Sequence changes in a minibinder against a DUF1934 protein

The target is a DUF1934 domain-containing protein from Halobacteroidaceae, and the sequence used may be a single domain of it. Its binding site is a surface of beta strands and adjoining loops, mixing nonpolar, polar and charged side chains.

Target sequence: MTKEVSIKITGKQKNGTEETEINNHTKGKFYNKQGTYYLRYQEEAKGLKGVNTTLKIEDNQVTLIRQGKVRTIQEFMPQTKTKFDYKTPYGRLELEIEVEILNVNIGSRAGEINLKYQLYDKQGLIGTNWLNIVYKEE

Starting binder, a 63-residue, three-helix design: MTPEEKQAEILRLTAFILSAYEQGIGNVERLQSYIDEMKELADSEKQKKLVEWAEELVNELKQ

Structure prediction before any mutation:
Amino acid sequence: MTKEVSIKITGKQKNGTEETEINNHTKGKFYNKQGTYYLRYQEEAKGLKGVNTTLKIEDNQVTLIRQGKVRTIQEFMPQTKTKFDYKTPYGRLELEIEVEILNVNIGSRAGEINLKYQLYDKQGLIGTNWLNIVYKEE
Amino acid sequence: MTPEEKQAEILRLTAFILSAYEQGIGNVERLQSYIDEMKELADSEKQKKLVEWAEELVNELKQ
Repeated sequence: MTKEVSIKITGKQKNGTEETEINNHTKGKFYNKQGTYYLRYQEEAKGLKGVNTTLKIEDNQVTLIRQGKVRTIQEFMPQTKTKFDYKTPYGRLELEIEVEILNVNIGSRAGEINLKYQLYDKQGLIGTNWLNIVYKEE
Repeated sequence: MTPEEKQAEILRLTAFILSAYEQGIGNVERLQSYIDEMKELADSEKQKKLVEWAEELVNELKQ
């Protein structure tokens, strides 16, 4: 059964000495399919209006799927380094994900995903990202 | 810089821009400075097209 939810999204990024933060509220859908939970919403950030985001939530893994001008699939697993690509006119840029924090609390009417991770290229650290998502049944 | 070093730097700056763009966050002035650096480094037509594409993404964040 698909539920309508309100969603609060806090994103932070640190790149060298600079840290930026964005806070968004949106509406989305929460559903369970064969024991896997899905949270789906449309991005409301300036410049990214209309980008669809899906979080696929499993026991010890979250997969973040963004479908916009830049399409990505990122897998977050504690104690496991994963890889993903950015597709560009030059080709694919492969990055590595290293998860520092993944906390997931799924309840019947509300839930929270708290994620902190680093992105690396072949030369080293690109940046540190935080993503906190809170949803509530409407 | 050698052509290989220029290419590596262009790709690294592109990765910085894309990671910010994907999350809808980032200092637009800093991202534009990355674009400006890439323009100085780009020699090939392929590199120039990459820079143009990345600049379109940065421009969307300015809105």

All structures and outcomes here are computed rather than measured, with each change judged by how a structure prediction model rates the interface. Every design is made from, and compared with, the best design so far.

1. The first changes are R12P, A15G and E22Y in helix 1 and K46N in helix 3. Binder Arg12 forms a salt bridge with target Asp121, and Ala15 sits against target Leu95 and Ile126. Binder Glu22 bonds to target Arg66, Thr72, Gln74 and Tyr86, while Lys46 lies on target Tyr90. Predicted affinity falls sharply, and the model cannot place the binder reliably. Proline and glycine may destabilize the main contact helix, but no change is isolated.

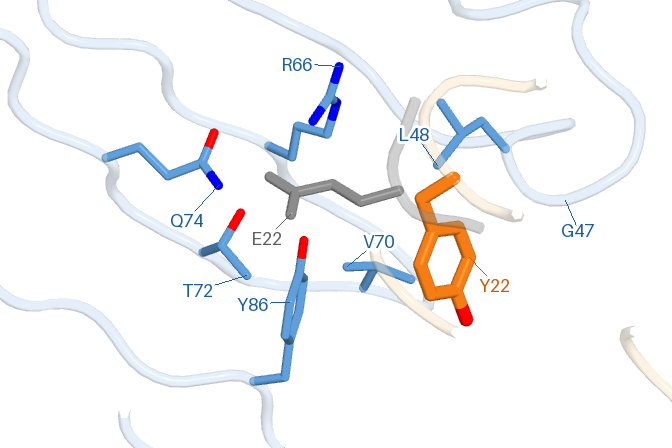
E22Y, with the old side chain in gray, the new one in orange and target residues, including Arg66, Thr72, Gln74 and Tyr86, in blue. Only one of the repeated predictions is pictured each time, with dashes for its possible hydrogen bonds; only those that persist from model to model count as bonds in the text.

2. E22Q alone removes the charge that pairs with target Arg66. The design ranks about the same. Gln22 loses the salt bridge and the bonds to target Gln74 and Tyr86, but hydrogen bonds to Thr72 and the Val70 backbone. A negative charge seems optional here.

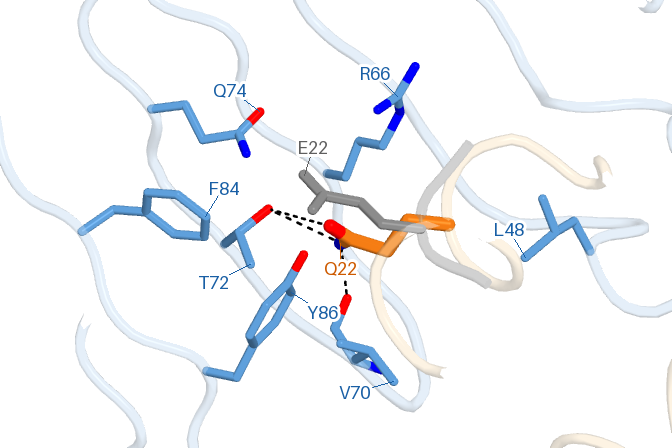
E22Q with target Arg66, Val70, Thr72, Gln74 and Tyr86.

3. Y21E replaces a helix 1 ring that rests on target Leu48 and Val70. Predicted affinity decreases. Glu21 only grazes target Val51, and binder Arg12 and Glu22 lose their salt bridges. A carboxylate probably suits this nonpolar patch poorly.

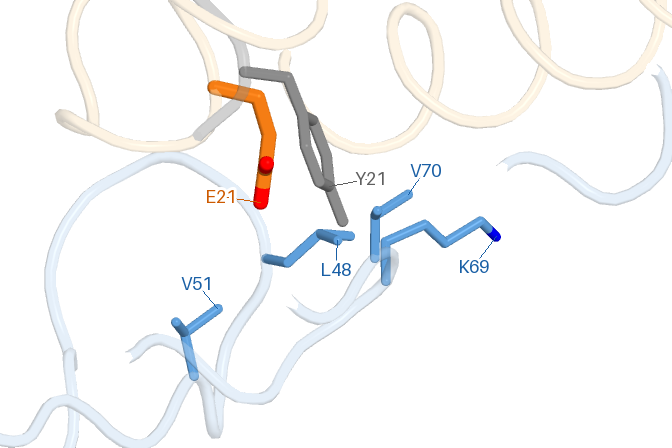
Y21E with target Leu48, Val51 and Val70.

4. R12H changes the helix 1 arginine that pairs with target Asp121, bonds to the Leu125 backbone and leans on Ile126. The calculation favors it, and it becomes the best design so far. His12 hydrogen bonds to target Asp121 and lies against Gln123. The compact ring may fit this edge better than a long, flexible chain, though the contacts alone do not explain the gain.

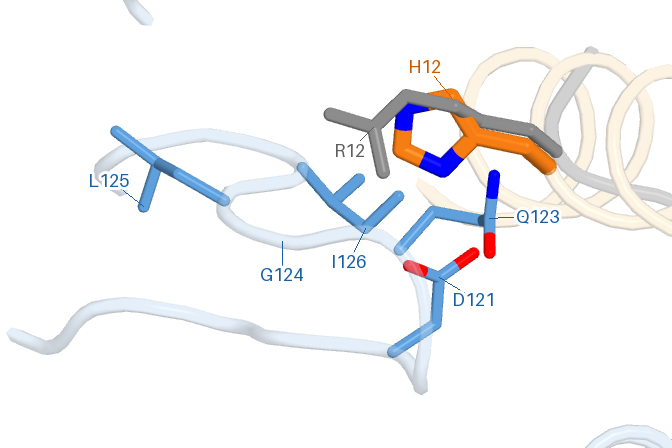
R12H with target Asp121, Gln123, Leu125 and Ile126.

5. With His12 carried forward, Y21H puts a smaller ring in place of the tyrosine beside the target's Leu48 and Val70. Predicted affinity holds steady. His21 only brushes target Gly47 and Leu48, which suggests that Glu21 suffered more from its charge than from lost packing.

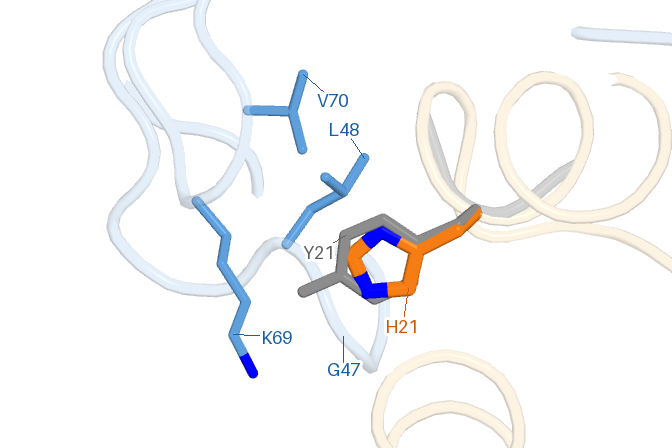
Y21H with target Gly47, Leu48 and Val70.

6. L11E and L18F alter helix 1, R30E helix 2 and K49R helix 3. Binder Leu11 touches target Leu93, Leu18 touches target Val70 and Tyr86, Arg30 pairs with target Glu18, and Lys49 meets target Tyr90. The design scores below the best so far. Phe18 contacts target Tyr86 and Thr88, and Arg49 stays on Tyr90. Glu30 now faces a like charge at target Glu18, while Glu11 sets a charge against nonpolar Leu93. Either mismatch could account for the loss.

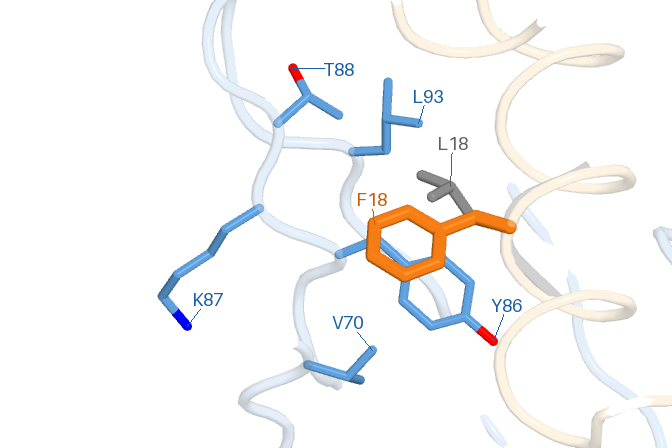
L18F with target Val70, Tyr86, Thr88 and Leu93.

7. Q63L changes the binder's last residue, which has only glancing contact with target Lys46. The ranking is essentially unchanged. Leu63 is just as peripheral, so its hydrophobic surface probably has little to bury against.

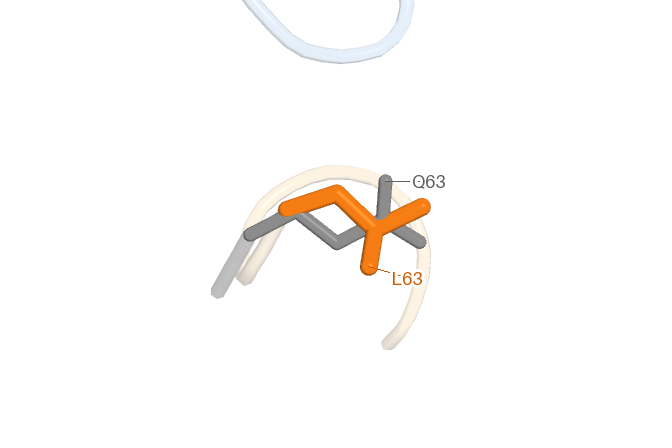
Q63L, with no target residue near enough to be drawn.

8. I25V shortens a binder loop residue lying across target Gly11, Lys12, Gln13, Thr20 and Ile22. Predicted affinity stays level. Val25 keeps only target Gln13 and Ile22, so the wider reach of isoleucine appears to add little.

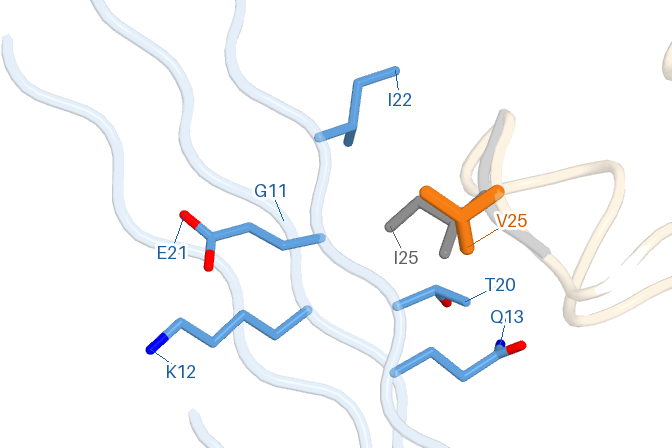
I25V with target Gly11, Lys12, Gln13, Thr20 and Ile22.

9. E22D shortens the acid that pairs with target Arg66 and hydrogen bonds to Thr72, Gln74 and Tyr86. The calculation has no clear preference. Asp22 keeps the bonds to target Gln74 and Tyr86 and gives up the others. Together with Gln22, this suggests that the pocket accepts different hydrogen-bond arrangements.

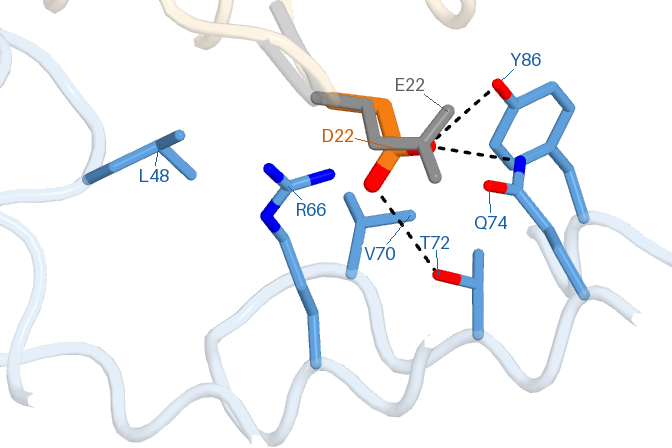
E22D with target Arg66, Thr72, Gln74 and Tyr86.

10. E9Q, S19A and E22D in helix 1 join I25Q in the loop. Binder Glu9 skims target Gln123, Ser19 hydrogen bonds to target Gln13, and Glu22 and Ile25 make the contacts just described. Predicted affinity rises, and all four changes are carried forward in the new best design so far. Gln25 hydrogen bonds to both the side chain and backbone of target Thr20 while still lying against Gln13 and Ile22. Ala19 retains a backbone bond to target Gln13, Asp22 bonds to Gln74 and Tyr86, and Gln9 stays peripheral. Elsewhere, binder Gln7 and Ala8 gain bonds to target Tyr90 and Gln123, respectively. An amide plausibly suits the exposed strand at Thr20, but only E22D has been tried alone, and it made no difference.

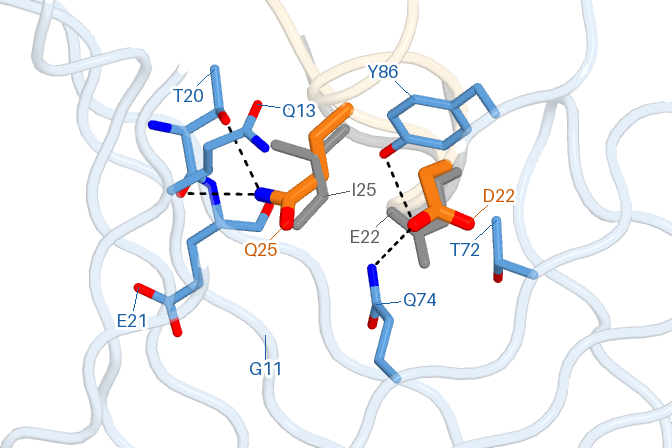
E22D and I25Q with target Gln13, Thr20, Gln74 and Tyr86.

11. A20Q lengthens a helix 1 residue that scarcely reaches target Gln13. The design scores level with the best so far. Gln20 lies against target Gln13 and Asn15, but binder Ala8 and Asp22 lose their bonds to target Gln123 and Gln74, perhaps offsetting the added contact.

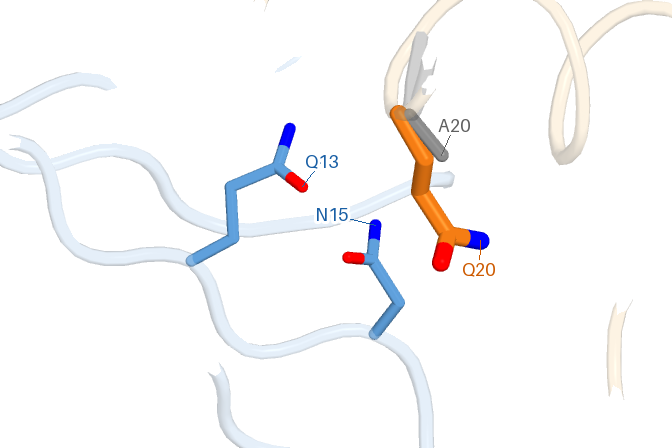
A20Q with target Gln13 and Asn15.

12. The changes are A19S, Q23M, N27F and W53F. Binder Ala19 bonds through its backbone to target Gln13, Gln23 sits loosely near Asn129, and loop residue Asn27 touches target Glu18. In helix 3, Trp53 covers target Val70, Thr88 and Pro89. Predicted affinity is about the same. Ser19 adds a bond to target Gln13, Met23 meets Gln13 and Asn129, and Phe27 reaches Thr20. Phe53 covers the old patch plus target Lys69 and Tyr90, so a smaller aromatic ring may suffice, although opposing effects could be hidden.

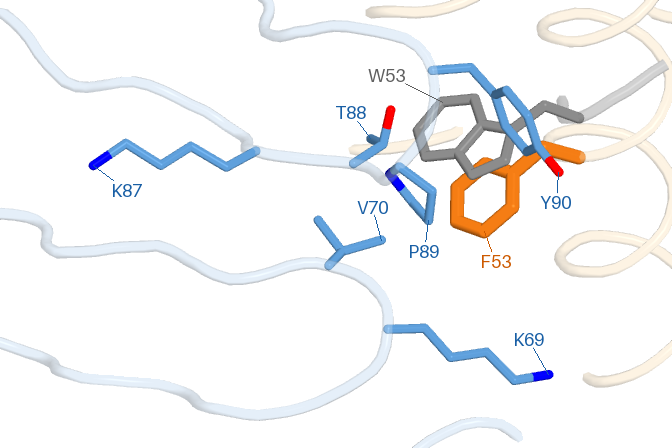
W53F with target Lys69, Val70, Thr88, Pro89 and Tyr90.

13. F16A, L18V, G24I and E60L come together. Binder Phe16 rests on target Ile126, Leu18 on Val70 and Tyr86, loop residue Gly24 is barely in contact, and Glu60 in helix 3 pairs with target Lys69. The design ranks far worse. Ala16 nearly loses target Ile126 and Leu60 cannot form the salt bridge, while Val18 keeps its partners and Ile24 reaches target Ala45 and Leu48. Lost packing, lost charge pairing and strain from replacing a loop glycine are all possible causes.

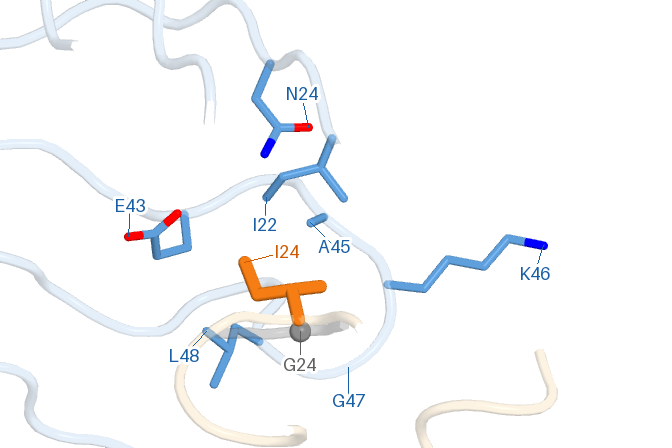
G24I with target Ile22, Ala45, Lys46 and Leu48.

14. A20S in helix 1 accompanies L57F, L61N and K62R in helix 3. Binder Leu57 sits against target Lys69 and Val70, while Ala20 only skirts target Gln13, and Leu61 and Lys62 skirt target Lys46. The calculation disfavors this set. Phe57 keeps just a faint contact with target Val70, and the other new residues remain marginal. Weaker helix 3 packing may contribute, but the cause is not isolated.

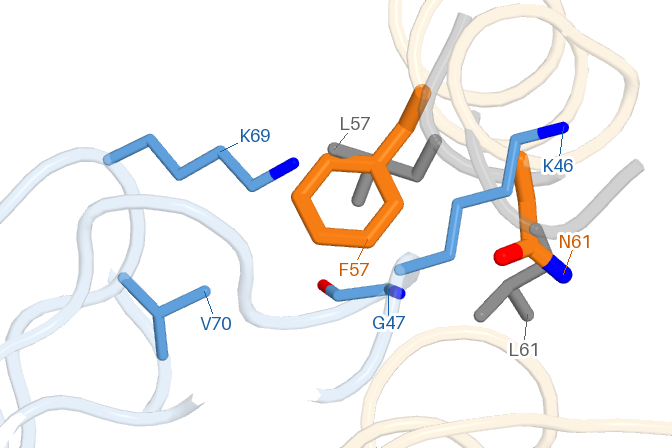
L57F and L61N with target Lys46, Gly47, Lys69 and Val70.

15. A8L, L18F, A19M and L57W all add bulk. Binder Ala8 and Ala19 make backbone bonds to target Gln123 and Gln13, Leu18 touches Val70 and Tyr86, and Leu57 touches Lys69 and Val70. Predicted affinity hardly moves. Both backbone bonds survive. Phe18 reaches target Phe84, Tyr86, Leu93 and Leu95, Met19 extends to Leu119 and Ile126, and Trp57 shifts to Tyr86. The site seems to accommodate larger residues without rewarding this combination, perhaps because binder Gln7 and Leu11 lose target Tyr90.

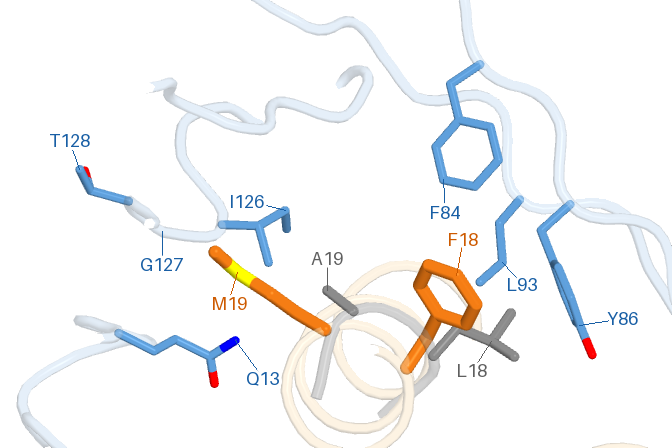
A19M and L18F with target Gln13, Phe84, Tyr86, Leu93 and Ile126.

16. H12R and F16Y are combined with E60S and L61Y. Binder His12 bonds to target Asp121, Phe16 lies on Ile126, Glu60 pairs with Lys69, and Leu61 grazes target Lys46 and Gly47. Predicted affinity decreases steeply. Arg12 and Tyr16 both bond to target Asp121, Ser60 touches Ala45 with no salt bridge, and Tyr61 finds no stable partner. Undoing R12H probably contributes. As in design 13, Phe16 and Glu60 are both replaced, so their roles cannot be separated.

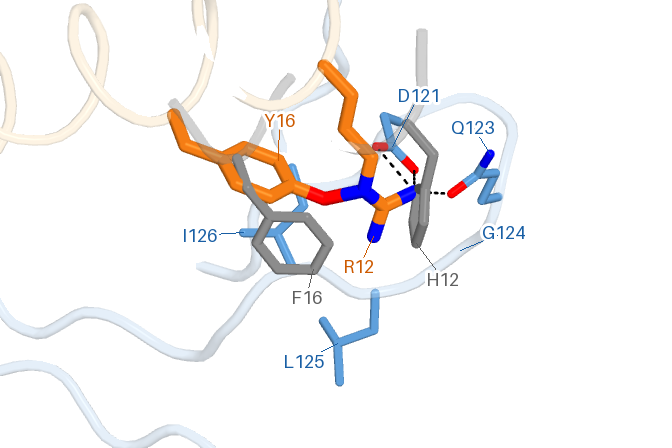
H12R and F16Y with target Asp121, Gln123 and Ile126.

17. Q7V replaces a helix 1 glutamine that both touches and hydrogen bonds to target Tyr90. The design ranks neither better nor worse. Val7 keeps the contact without the bond, suggesting that this hydrogen bond is dispensable.

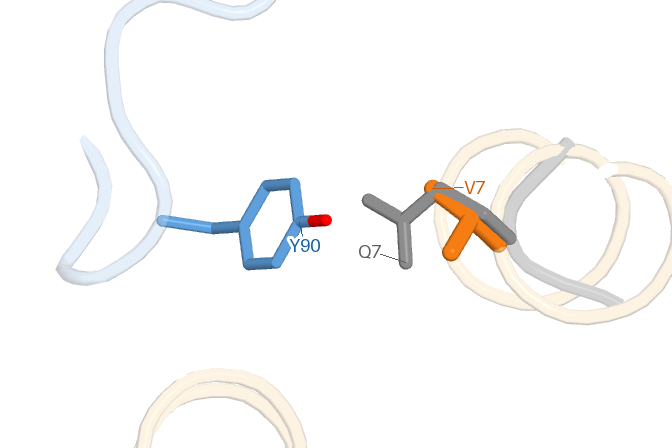
Q7V with target Tyr90.

18. N27Y puts a ring on the loop position that touches target Glu18. Predicted affinity is little changed. Tyr27 lies against target Glu18 and Thr20 and bonds to the Glu19 backbone, while binder Gln25 trades its bond to the target's Thr20 backbone for one to Glu21. The loop seems to rearrange its contacts without net benefit.

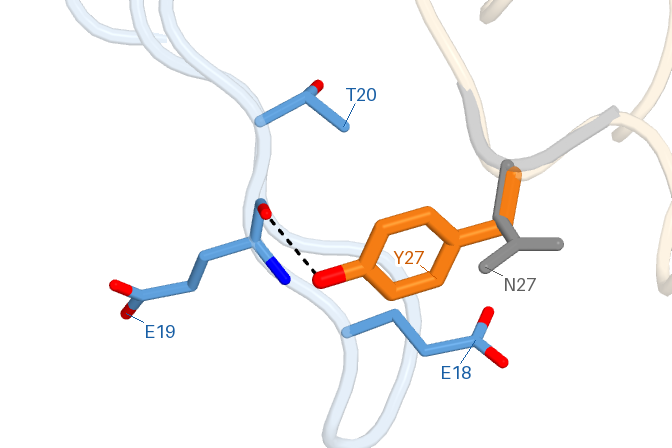
N27Y with target Glu18, Glu19 and Thr20.

The best design overall is design 10, carrying E9Q, R12H, S19A, E22D and I25Q. It ranks far above the starting binder, and its predicted interface is confident.

Final sequence: MTPEEKQAQILHLTAFILAAYDQGQGNVERLQSYIDEMKELADSEKQKKLVEWAEELVNELKQ

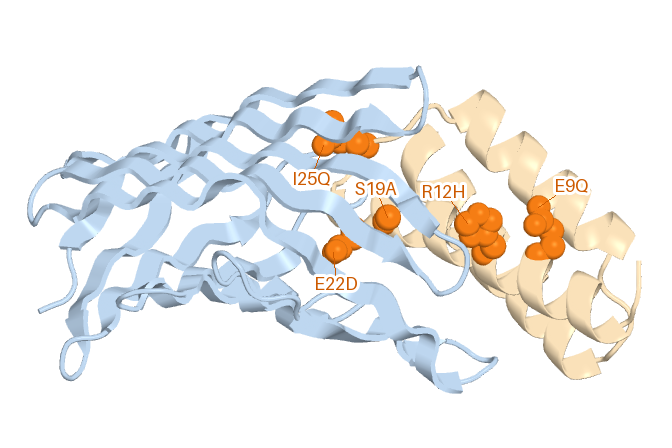
The final complex, with the target in pale blue, the binder in pale orange and side chains that differ from the start as orange spheres.

The predictions favor an intact helix 1 that lays uncharged residues along the target's nonpolar surface: binder Leu11 on target Tyr90 and Leu93, Ala15 and Phe16 on Ile126, and Leu18 and Tyr21 on Val70. Helix 3 adds Leu50 on target Tyr90, an aromatic ring at position 53 over Val70, Thr88 and Pro89, and Leu57 beside Lys69.

Among the polar contacts, histidine at binder position 12, facing target Asp121, is the only change favored on its own. Position 22 accepts Glu, Gln or Asp in the pocket by target Thr72, Gln74 and Tyr86. Glutamine at position 25, bonding to target Thr20, belongs to the favored combination. Binder Arg30 and Glu60 complement target Glu18 and Lys69, and designs that replace them rank worse, though always with other changes present.

The calculation disfavors glutamate at binder position 21. Grouped changes also argue, less firmly, against acids at positions 11 and 30, proline or glycine within helix 1, and replacing Phe16. Extra contact from larger side chains at positions 20 and 27, or a leucine at the binder's tail, brings no predicted gain in affinity.